# Reading a nanobody interface with a cupin protein, one mutation at a time

The target, a cupin domain-containing protein from Pseudomonadota, has this sequence: MERSDLIFTDDARVAIITMSAGEESPWHHHTHVAKNIVCLSGNIVLQYGLQKTRVSLSPGQIHPIPPRVIHKLINSEKEPSSYLLIQKGSYDFVPSD

The starting binder is a 121-residue nanobody: QVQLQESGGGLVQAGGSLRLSCAASRSISDLNSMNWYRQPPGMQRELVATIKKSGRIDYADSVKGRFTISRDRARNTVYLQMNSLKPEDTGVYYCNAMDGSSRYAEGDNYWGQGTQVTVSS

Structure prediction before any mutation:
Amino acid sequence: MERSDLIFTDDARVAIITMSAGEESPWHHHTHVAKNIVCLSGNIVLQYGLQKTRVSLSPGQIHPIPPRVIHKLINSEKEPSSYLLIQKGSYDFVPSD
Amino acid sequence: QVQLQESGGGLVQAGGSLRLSCAASRSISDLNSMNWYRQPPGMQRELVATIKKSGRIDYADSVKGRFTISRDRARNTVYLQMNSLKPEDTGVYYCNAMDGSSRYAEGDNYWGQGTQVTVSS
């Protein structure tokens, strides 16, 4: 996946993320970051929480991910998908597997 | 790539102190953050302390006032001074570095192998 940063500070990150066809993020969480995902093109699947709730985002749709909530992003399309990543808080990355 | 090596773990009685060290294989001045995590038995890894490139420091609420993170840029080393240790502080302590740049959405994320800290009653 490709990242294009728009804002990158100690307390905020705003970036455009492009996921290749079939690409998945690992399961992970952030300790302090409140995260928002806005689909820009294609389709982005979000799985989150202990129940692994599955939500599909079409372009223009937004979904929050609170701190400490495990989640995974998936592009299940045969074409690239993109989303706007908005992170507020002191950034970290904690893999679950 | 960044290689990280922790040291200073061990067995200590409650109320005691330990100082953990994390040596990095390259300059830590360029890293977005250096962090300490711990993994208690049977639980997920949790953030304990962070020091940002800017010098900003944050602690988990459970360790505030007892733990101090610091760095020595000349030695490429980050420390965790742990005072007034409690049995619930028991776990594997990991050093972590975030490099901010990357082809990945979350950036490059480097982990040490961990050092065991055991606090007995």
């Amino acid at each position: 996946m490709e990242r294009s940063d728009l804002i990158f500070t100690d307390d905020a990150r705003v970036a455009i993320i492009t996921m290749s066809a079939g690409e998945e993020s690992p399961w992970h969480h952030h300790t302090h970051v409140a995260k928002n995902i806005v689909c820009l093109s294609g389709n982005i699947v979000l799985q989150y929480g202990l129940q692994k709730t599955r939500v599909s985002l079409s372009p223009g749709q937004i979904h929050p991910i609170p701190p400490r909530v495990i989640h995974k992003l998936i592009n299940s399309e045969k074409e690239p998908s993109s989303y706007l990543l908005i992170q507020k808080g002191s950034y970290d990355f904690v893999p679950s597997d | 790539q960044v290689q990280l090596q922790e040291s200073g773990g061990g067995l200590v009685q409650a109320g005691g102190s330990l100082r953990l060290s994390c040596a990095a294989s390259r300059s830590i001045s360029d890293l977005n953050s250096m962090n300490w995590y711990r993994q208690p038995p049977g639980m997920q890894r949790e953030l304990v302390a962070t020091i940002k490139k800017s010098g900003r420091i944050d602690y988990a609420d459970s360790v505030k006032g007892r733990f101090t993170i610091s760095r020595d840029r000349a030695r490429n080393t980050v420390y965790l001074q742990m005072n007034s240790l409690k049995p619930e502080d028991t776990g594997v302590y990991y050093c972590n570095a975030m490099d901010g740049s990357s082809r990945y959405a979350e950036g490059d994320n480097y982990w040490g192998q961990g050092t065991q800290v055991t606090v007995s009653s």

The site takes in the target's N-terminal region, including Arg3, Asp10, Asp11 and Arg13, the stretch from His28 to Lys35, and a C-terminal loop from Ser90 to Pro95. The nanobody meets it with CDR2, CDR3 and part of its framework. Residues are numbered sequentially along each chain, without an antibody numbering scheme.

Every structure and binding change here comes from computational prediction, with nothing measured at the bench. Each trial puts a mutation into the template, the best design so far, and compares the two.

## What does G107D do in CDR3?

Computed binding goes up. The binder's Gly107 only grazes the target's Arg3 and Arg13, whereas aspartate forms salt bridges with both and packs against the target's Tyr91. A negative side chain probably suits this positive patch. G107D enters the template.

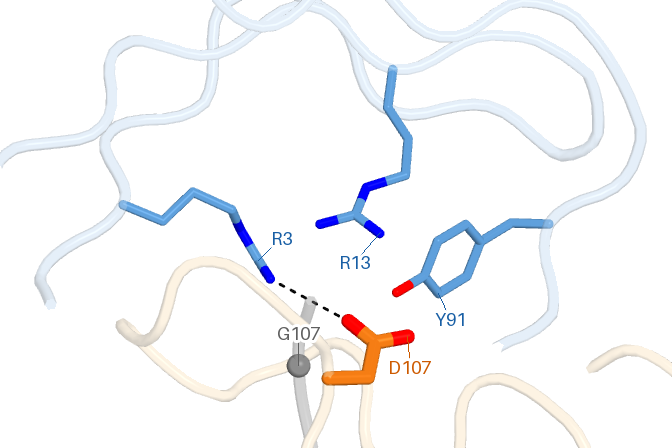
G107D with the target's Arg3, Arg13 and Tyr91, showing the old residue in gray, the new one in orange and target residues in blue. In every panel, a dashed line is a polar contact in that particular model; some don't hold up in repeat predictions, and the text doesn't count them.

## How does D107S compare with the aspartate?

It brings a predicted loss. Serine rests against the target's Phe93, giving up the salt bridges to Arg3 and Arg13 and the packing on Tyr91. A small polar group seems a poor substitute for the charge, and Asp107 stays.

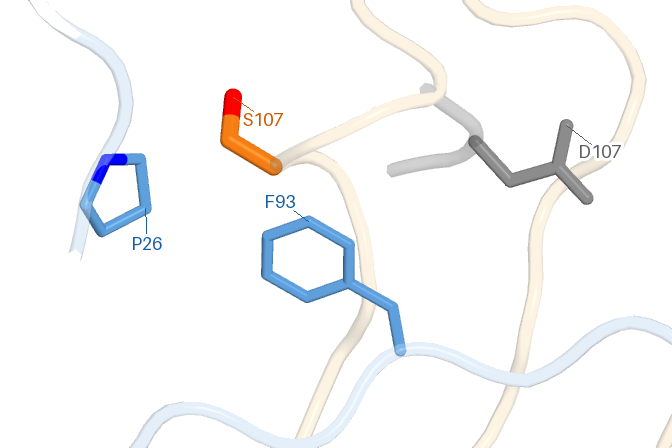
D107S with the target's Pro26 and Phe93, the old binder laid onto the new pose.

## What happens with N109E, further along CDR3?

The modelled interface deteriorates sharply. The binder's Asn109 packs on the target's Phe93 and hydrogen bonds to its backbone, but the glutamate variant has no reliable placement. Glutamate is longer, charged and unable to donate a side-chain hydrogen bond, any of which might matter. The template keeps Asn109.

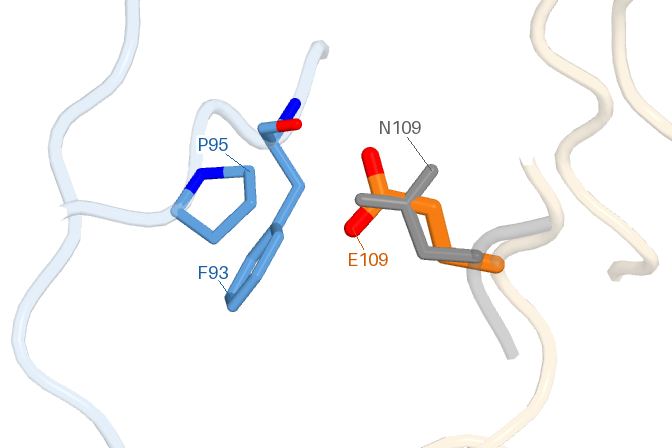
N109E with the target's Phe93 and Pro95, the variant laid onto the earlier design's pose.

## What is the effect of R56G in CDR2?

Computed binding falls steeply. The binder's Arg56 forms a salt bridge with the target's Asp11, and with glycine the model cannot settle on a binding arrangement. Removing the side chain likely takes away an anchor on this acidic patch, so arginine remains.

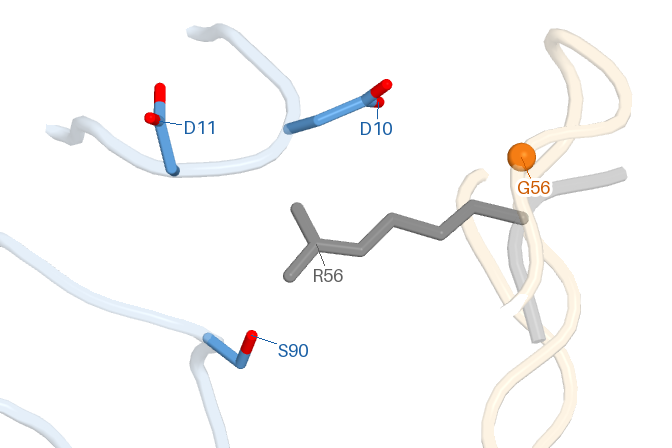
R56G with the target's Asp10, Asp11 and Ser90.

## How does K52Y fare in the same loop?

This variant is expected to be a much weaker binder. The binder's Lys52 lies against the target's Asp10 and hydrogen bonds to the backbone of Tyr91. With tyrosine, the docking becomes uncertain. A slim, positive side chain plausibly fits here better than a rigid, neutral ring. Lys52 is retained.

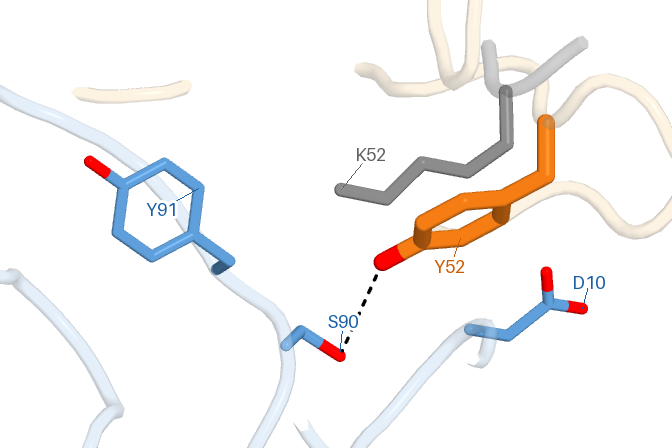
K52Y with the target's Asp10, Ser90 and Tyr91.

## What does R56H make of the CDR2 arginine's position?

The result is a large predicted loss. No dependable pose emerges to replace the one in which Arg56 pairs with the target's Asp11. Histidine is shorter than arginine and mostly uncharged at neutral pH, so it probably cannot sustain that salt bridge. The template is unchanged.

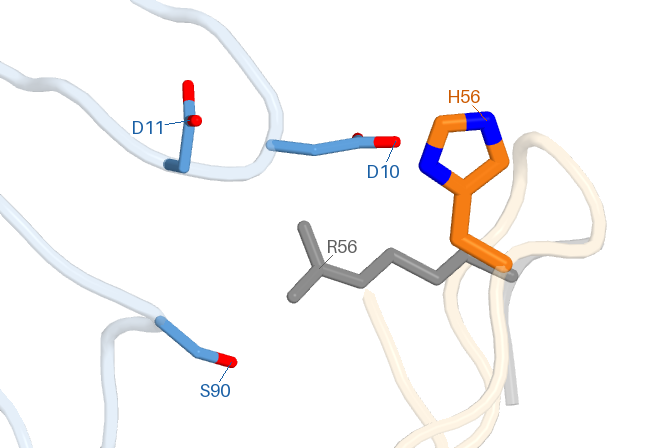
R56H with the target's Asp10, Asp11 and Ser90.

## What follows from D58K, a charge reversal in CDR2?

The design ranks far lower. The binder's Asp58 only brushes the target's Ser90 in this template, yet the lysine variant cannot be placed with confidence. So light a contact does not explain so large an effect. Asp58 stays.

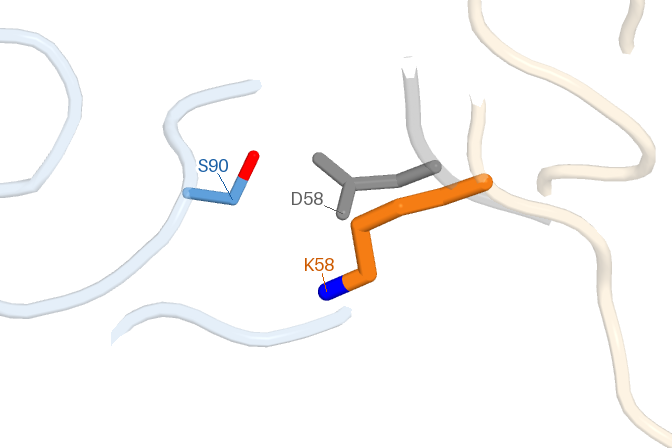
D58K with the target's Ser90.

## And what about an aromatic ring, with R56Y?

Computed binding goes down, though less than with glycine or histidine. Again the pose is uncertain, so tyrosine's contacts cannot be trusted. None of these replacements offers the target's Asp11 a long, positive partner, which suggests why Arg56 keeps its place.

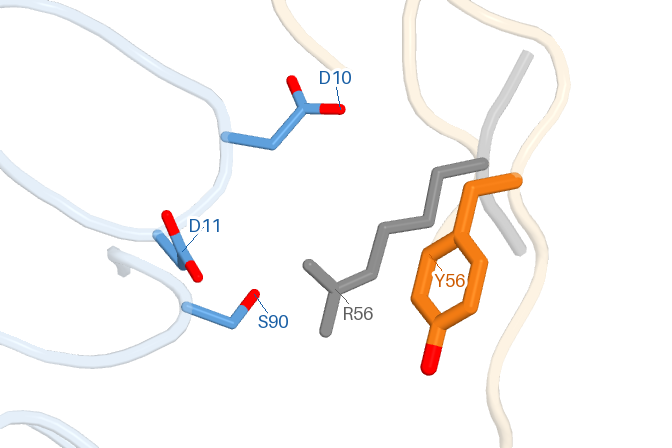
R56Y with the target's Asp10, Asp11 and Ser90.

## Back in CDR3, what does D107N change?

The modelled interface deteriorates. Asparagine packs on the target's Phe93 instead of pairing with Arg3 and Arg13 and touching Tyr91. The binder's Asp108 picks up a salt bridge to Arg3, while its Ala105 loses the target's Ile17, among other shifts.

Asparagine is nearly the same shape as aspartate, so this result, like those for glycine and serine, points to charge as the useful feature. Asp107 remains.

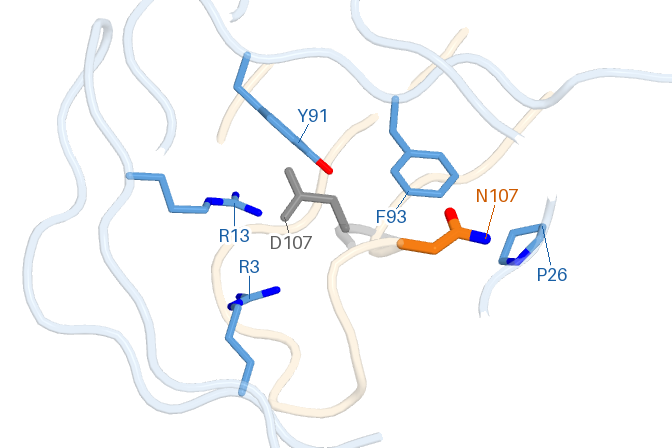
D107N with the target's Arg3, Arg13, Pro26, Tyr91 and Phe93.

## What comes of S102G, which removes a CDR3 side chain?

A large predicted gain follows. Serine and glycine both hydrogen bond to the target's Arg3 through their backbone, so the local contact does not explain it.

Elsewhere, the binder's Asp58 gains a hydrogen bond to the target's Ser90, and its Leu47 packs on Asp92. The binder's Tyr37 replaces its Asn109 as a partner for the backbone of the target's Phe93, while some packing on the target's Met1 and Val94 disappears. Glycine's flexibility may let the loop sit more comfortably. S102G joins the template.

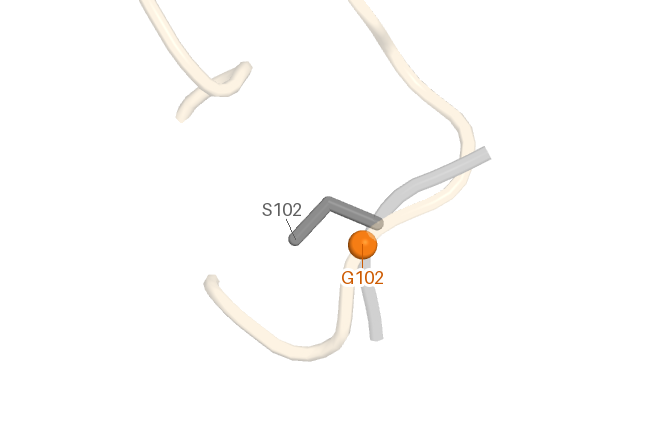
S102G, with no target residue close enough to be drawn.

## How does N32L play out in CDR1?

Computed binding drops substantially. The binder's Asn32 skims the target's Phe8 and Arg13, while leucine packs on Phe8. The binder's Tyr37 and Leu47 also rearrange, with Tyr37 losing its hydrogen bond to the backbone of the target's Phe93. These contacts give no clear reason for the drop, but they show that added hydrophobic packing need not bring a predicted gain. Asn32 is kept.

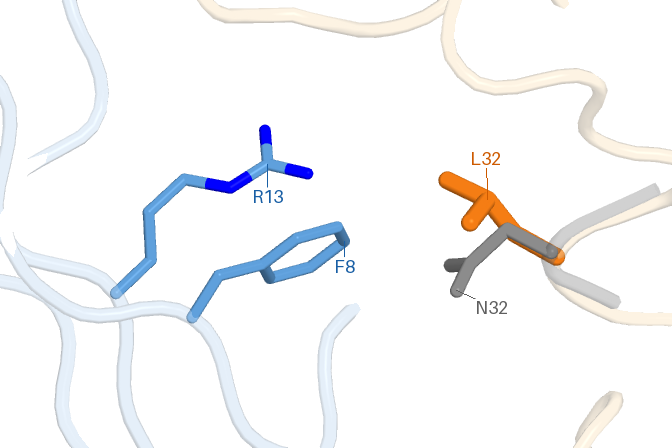
N32L with the target's Phe8 and Arg13.

## What does M98L do at the base of CDR3?

The modelled interface improves. The binder's Met98 packs on the target's Tyr91, Asp92 and Phe93, and leucine keeps only Tyr91 and Asp92. Meanwhile the binder's Asn32, Tyr37 and Leu47 gain packing on the target's Phe8, Val94 and Thr31, respectively, although Tyr37 loses its hydrogen bond to Phe93.

Leucine is still hydrophobic but shorter and less flexible, which may let the surrounding surfaces settle together. M98L is carried forward.

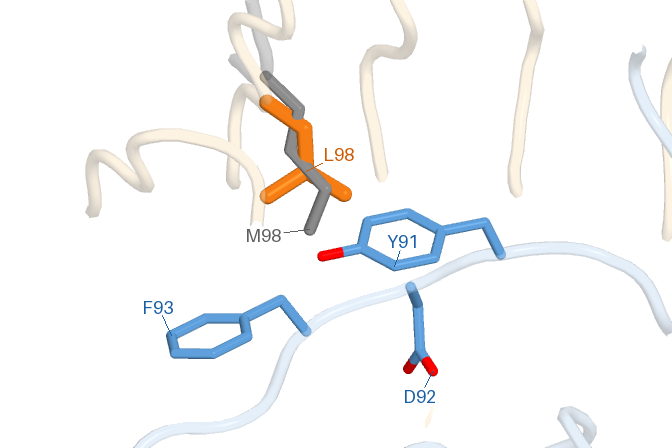
M98L with the target's Tyr91, Asp92 and Phe93.

## What happens when Y104E trades a CDR3 ring for an acid?

The variant is expected to bind much more weakly. The binder's Tyr104 packs on the target's Met1 and makes a backbone hydrogen bond to Arg3, whereas glutamate hardly reaches either. The binder's Arg103 also loses its bond to Arg3, and its Asp58 lets go of the target's Ser90. The ring may help hold this stretch against the target's N-terminus. Tyr104 stays.

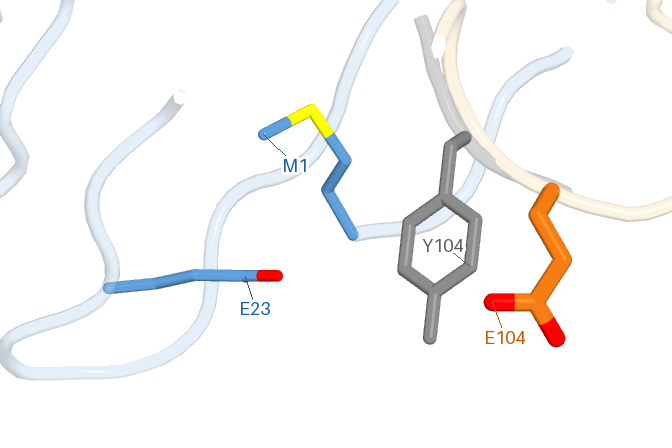
Y104E with the target's Met1 and Glu23.

## How does the loop respond to G102D?

Computed binding goes down markedly. The backbone hydrogen bond from the binder's Gly102 to the target's Arg3 fades to a glancing contact, and the binder's Glu106 stops packing on the target's His28. Since glycine also ranks far above serine, this position seems to favor backbone freedom or minimal bulk, even beside an arginine. The template retains Gly102.

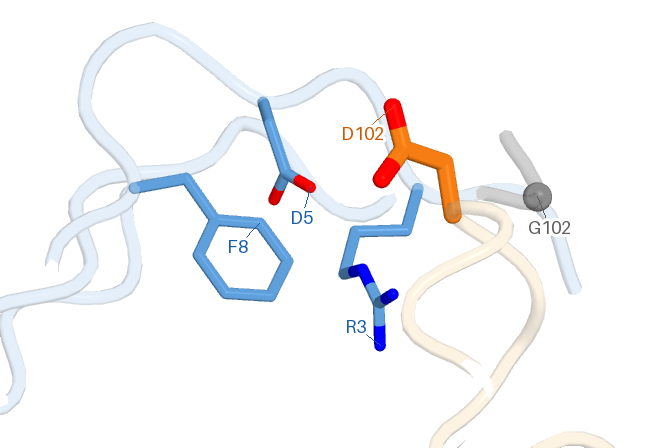
G102D with the target's Arg3, Asp5 and Phe8, the old binder laid onto the new pose.

## Where does D58T leave CDR2?

It produces a predicted loss. In the current template, the binder's Asp58 hydrogen bonds to the target's Ser90, while threonine makes no lasting contact with the target. With lysine also ranking lower earlier, a carboxylate that can accept this bond looks preferable. Asp58 is retained.

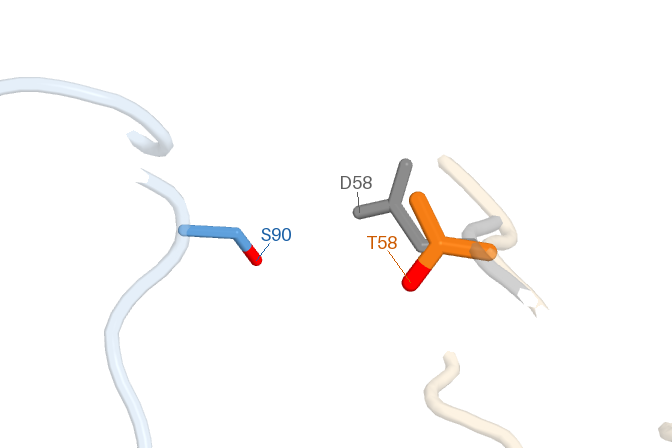
D58T with the target's Ser90.

## What is the effect of E106L in mid-CDR3?

The modelled interface deteriorates badly. The binder's Glu106 forms a salt bridge with the target's Lys35, hydrogen bonds to His28 and Tyr91, and packs on His28 and Phe93. Leucine exchanges all this for packing on the target's Pro26, and the binder's Asp107 loses its backbone hydrogen bond to Tyr91. A hydrocarbon side chain cannot supply glutamate's polar interactions, which likely accounts for the loss. Glu106 remains.

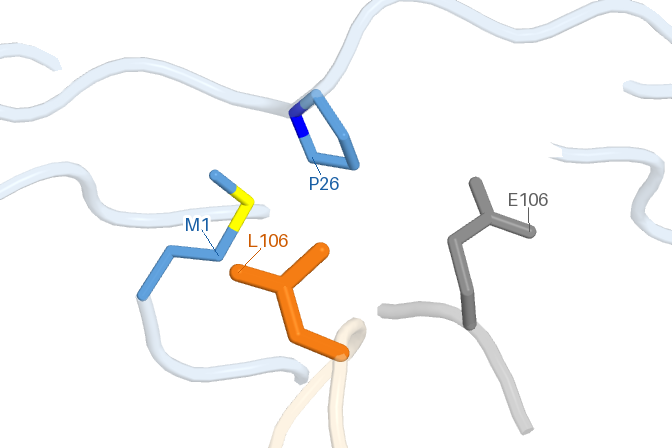
E106L with the target's Met1 and Pro26, the old binder laid onto the new pose.

## What does R103L do to CDR3?

Computed binding is far lower. The binder's Arg103 hydrogen bonds to the target's Arg3, backbone to backbone, but leucine scarcely touches it. The pose shifts, and the binder's Gly100 and Tyr104 lose their backbone bonds to Arg3 too. Leucine has the same backbone groups as arginine, so the side chain presumably matters indirectly, perhaps by shaping the loop. Arg103 stays.

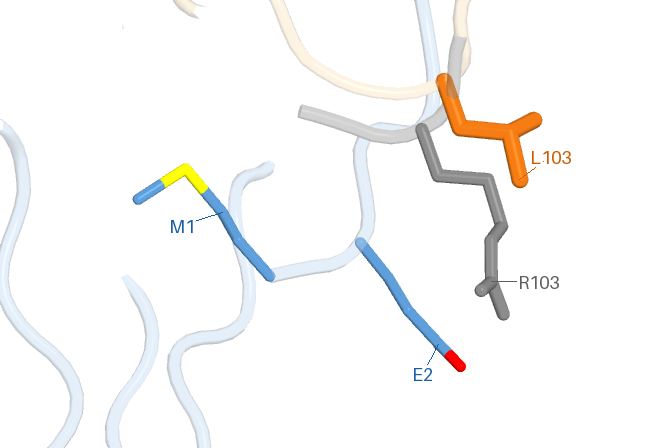
R103L with the target's Met1 and Glu2.

## How does G100R, adding a long side chain to CDR3, turn out?

Computed binding is essentially unchanged. Like glycine, the binder's Arg100 makes a backbone hydrogen bond to the target's Arg3. It adds a salt bridge to the target's Asp5 and packs on Arg3, Phe8 and Arg13, while the binder's Glu106 gains a hydrogen bond to the target's Gln87. However, the new positive charge sits close to both target arginines, and repulsion may cancel the benefits. The template keeps Gly100.

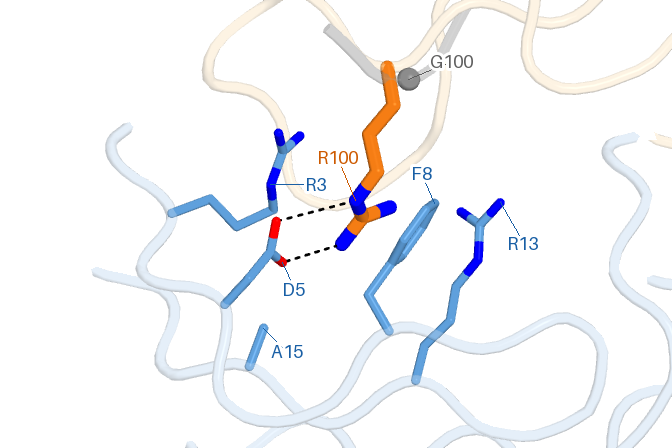
G100R with the target's Arg3, Asp5, Phe8, Arg13 and Ala15.

## The resulting nanobody

The best design carries M98L+S102G+G107D. It has a confidently modelled interface and is expected to be a much stronger binder than the starting nanobody.

Its sequence is: QVQLQESGGGLVQAGGSLRLSCAASRSISDLNSMNWYRQPPGMQRELVATIKKSGRIDYADSVKGRFTISRDRARNTVYLQMNSLKPEDTGVYYCNALDGSGRYAEDDNYWGQGTQVTVSS

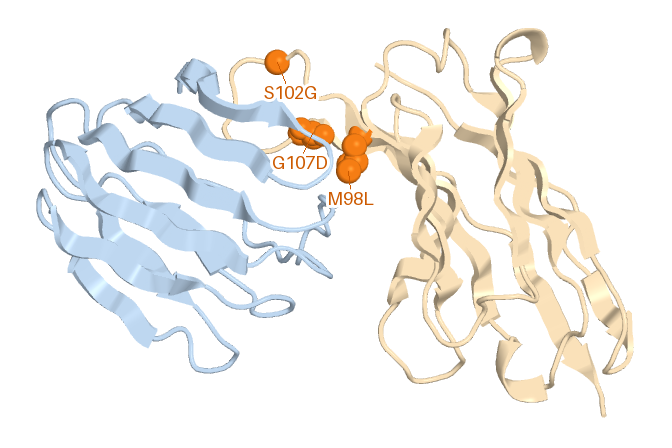
The whole final complex, with the target in pale blue, the binder in pale orange and the side chains that differ from the start as orange spheres.

## What this target wants from a binder

The predictions favor charges matched to each patch. In CDR3, that means glutamate at 106 for the target's Lys35, His28 and Tyr91, and aspartate at 107, which pairs with the target's Arg13 in the final model. In CDR2, it means Lys52 and Arg56 facing the target's Asp10 and Asp11, with Asp58 bonding to its Ser90.

They also favor a CDR3 backbone that follows the target's Arg3, with glycine at binder position 102, arginine at 103 and tyrosine at 104. Position 100 accepts glycine or arginine about equally. Against the target's C-terminal loop, leucine is preferred to methionine at binder position 98, and asparagine to glutamate at 109. The framework's Tyr37, Leu47 and Trp111 also contact the target, though no trial tests them.

The changes to avoid, on these predictions, are removing the matched charges, putting acids at binder positions 102, 104 or 109, and placing leucine at 32, 103 or 106. An extra contact counts for little in these models unless the rest of the interface holds together.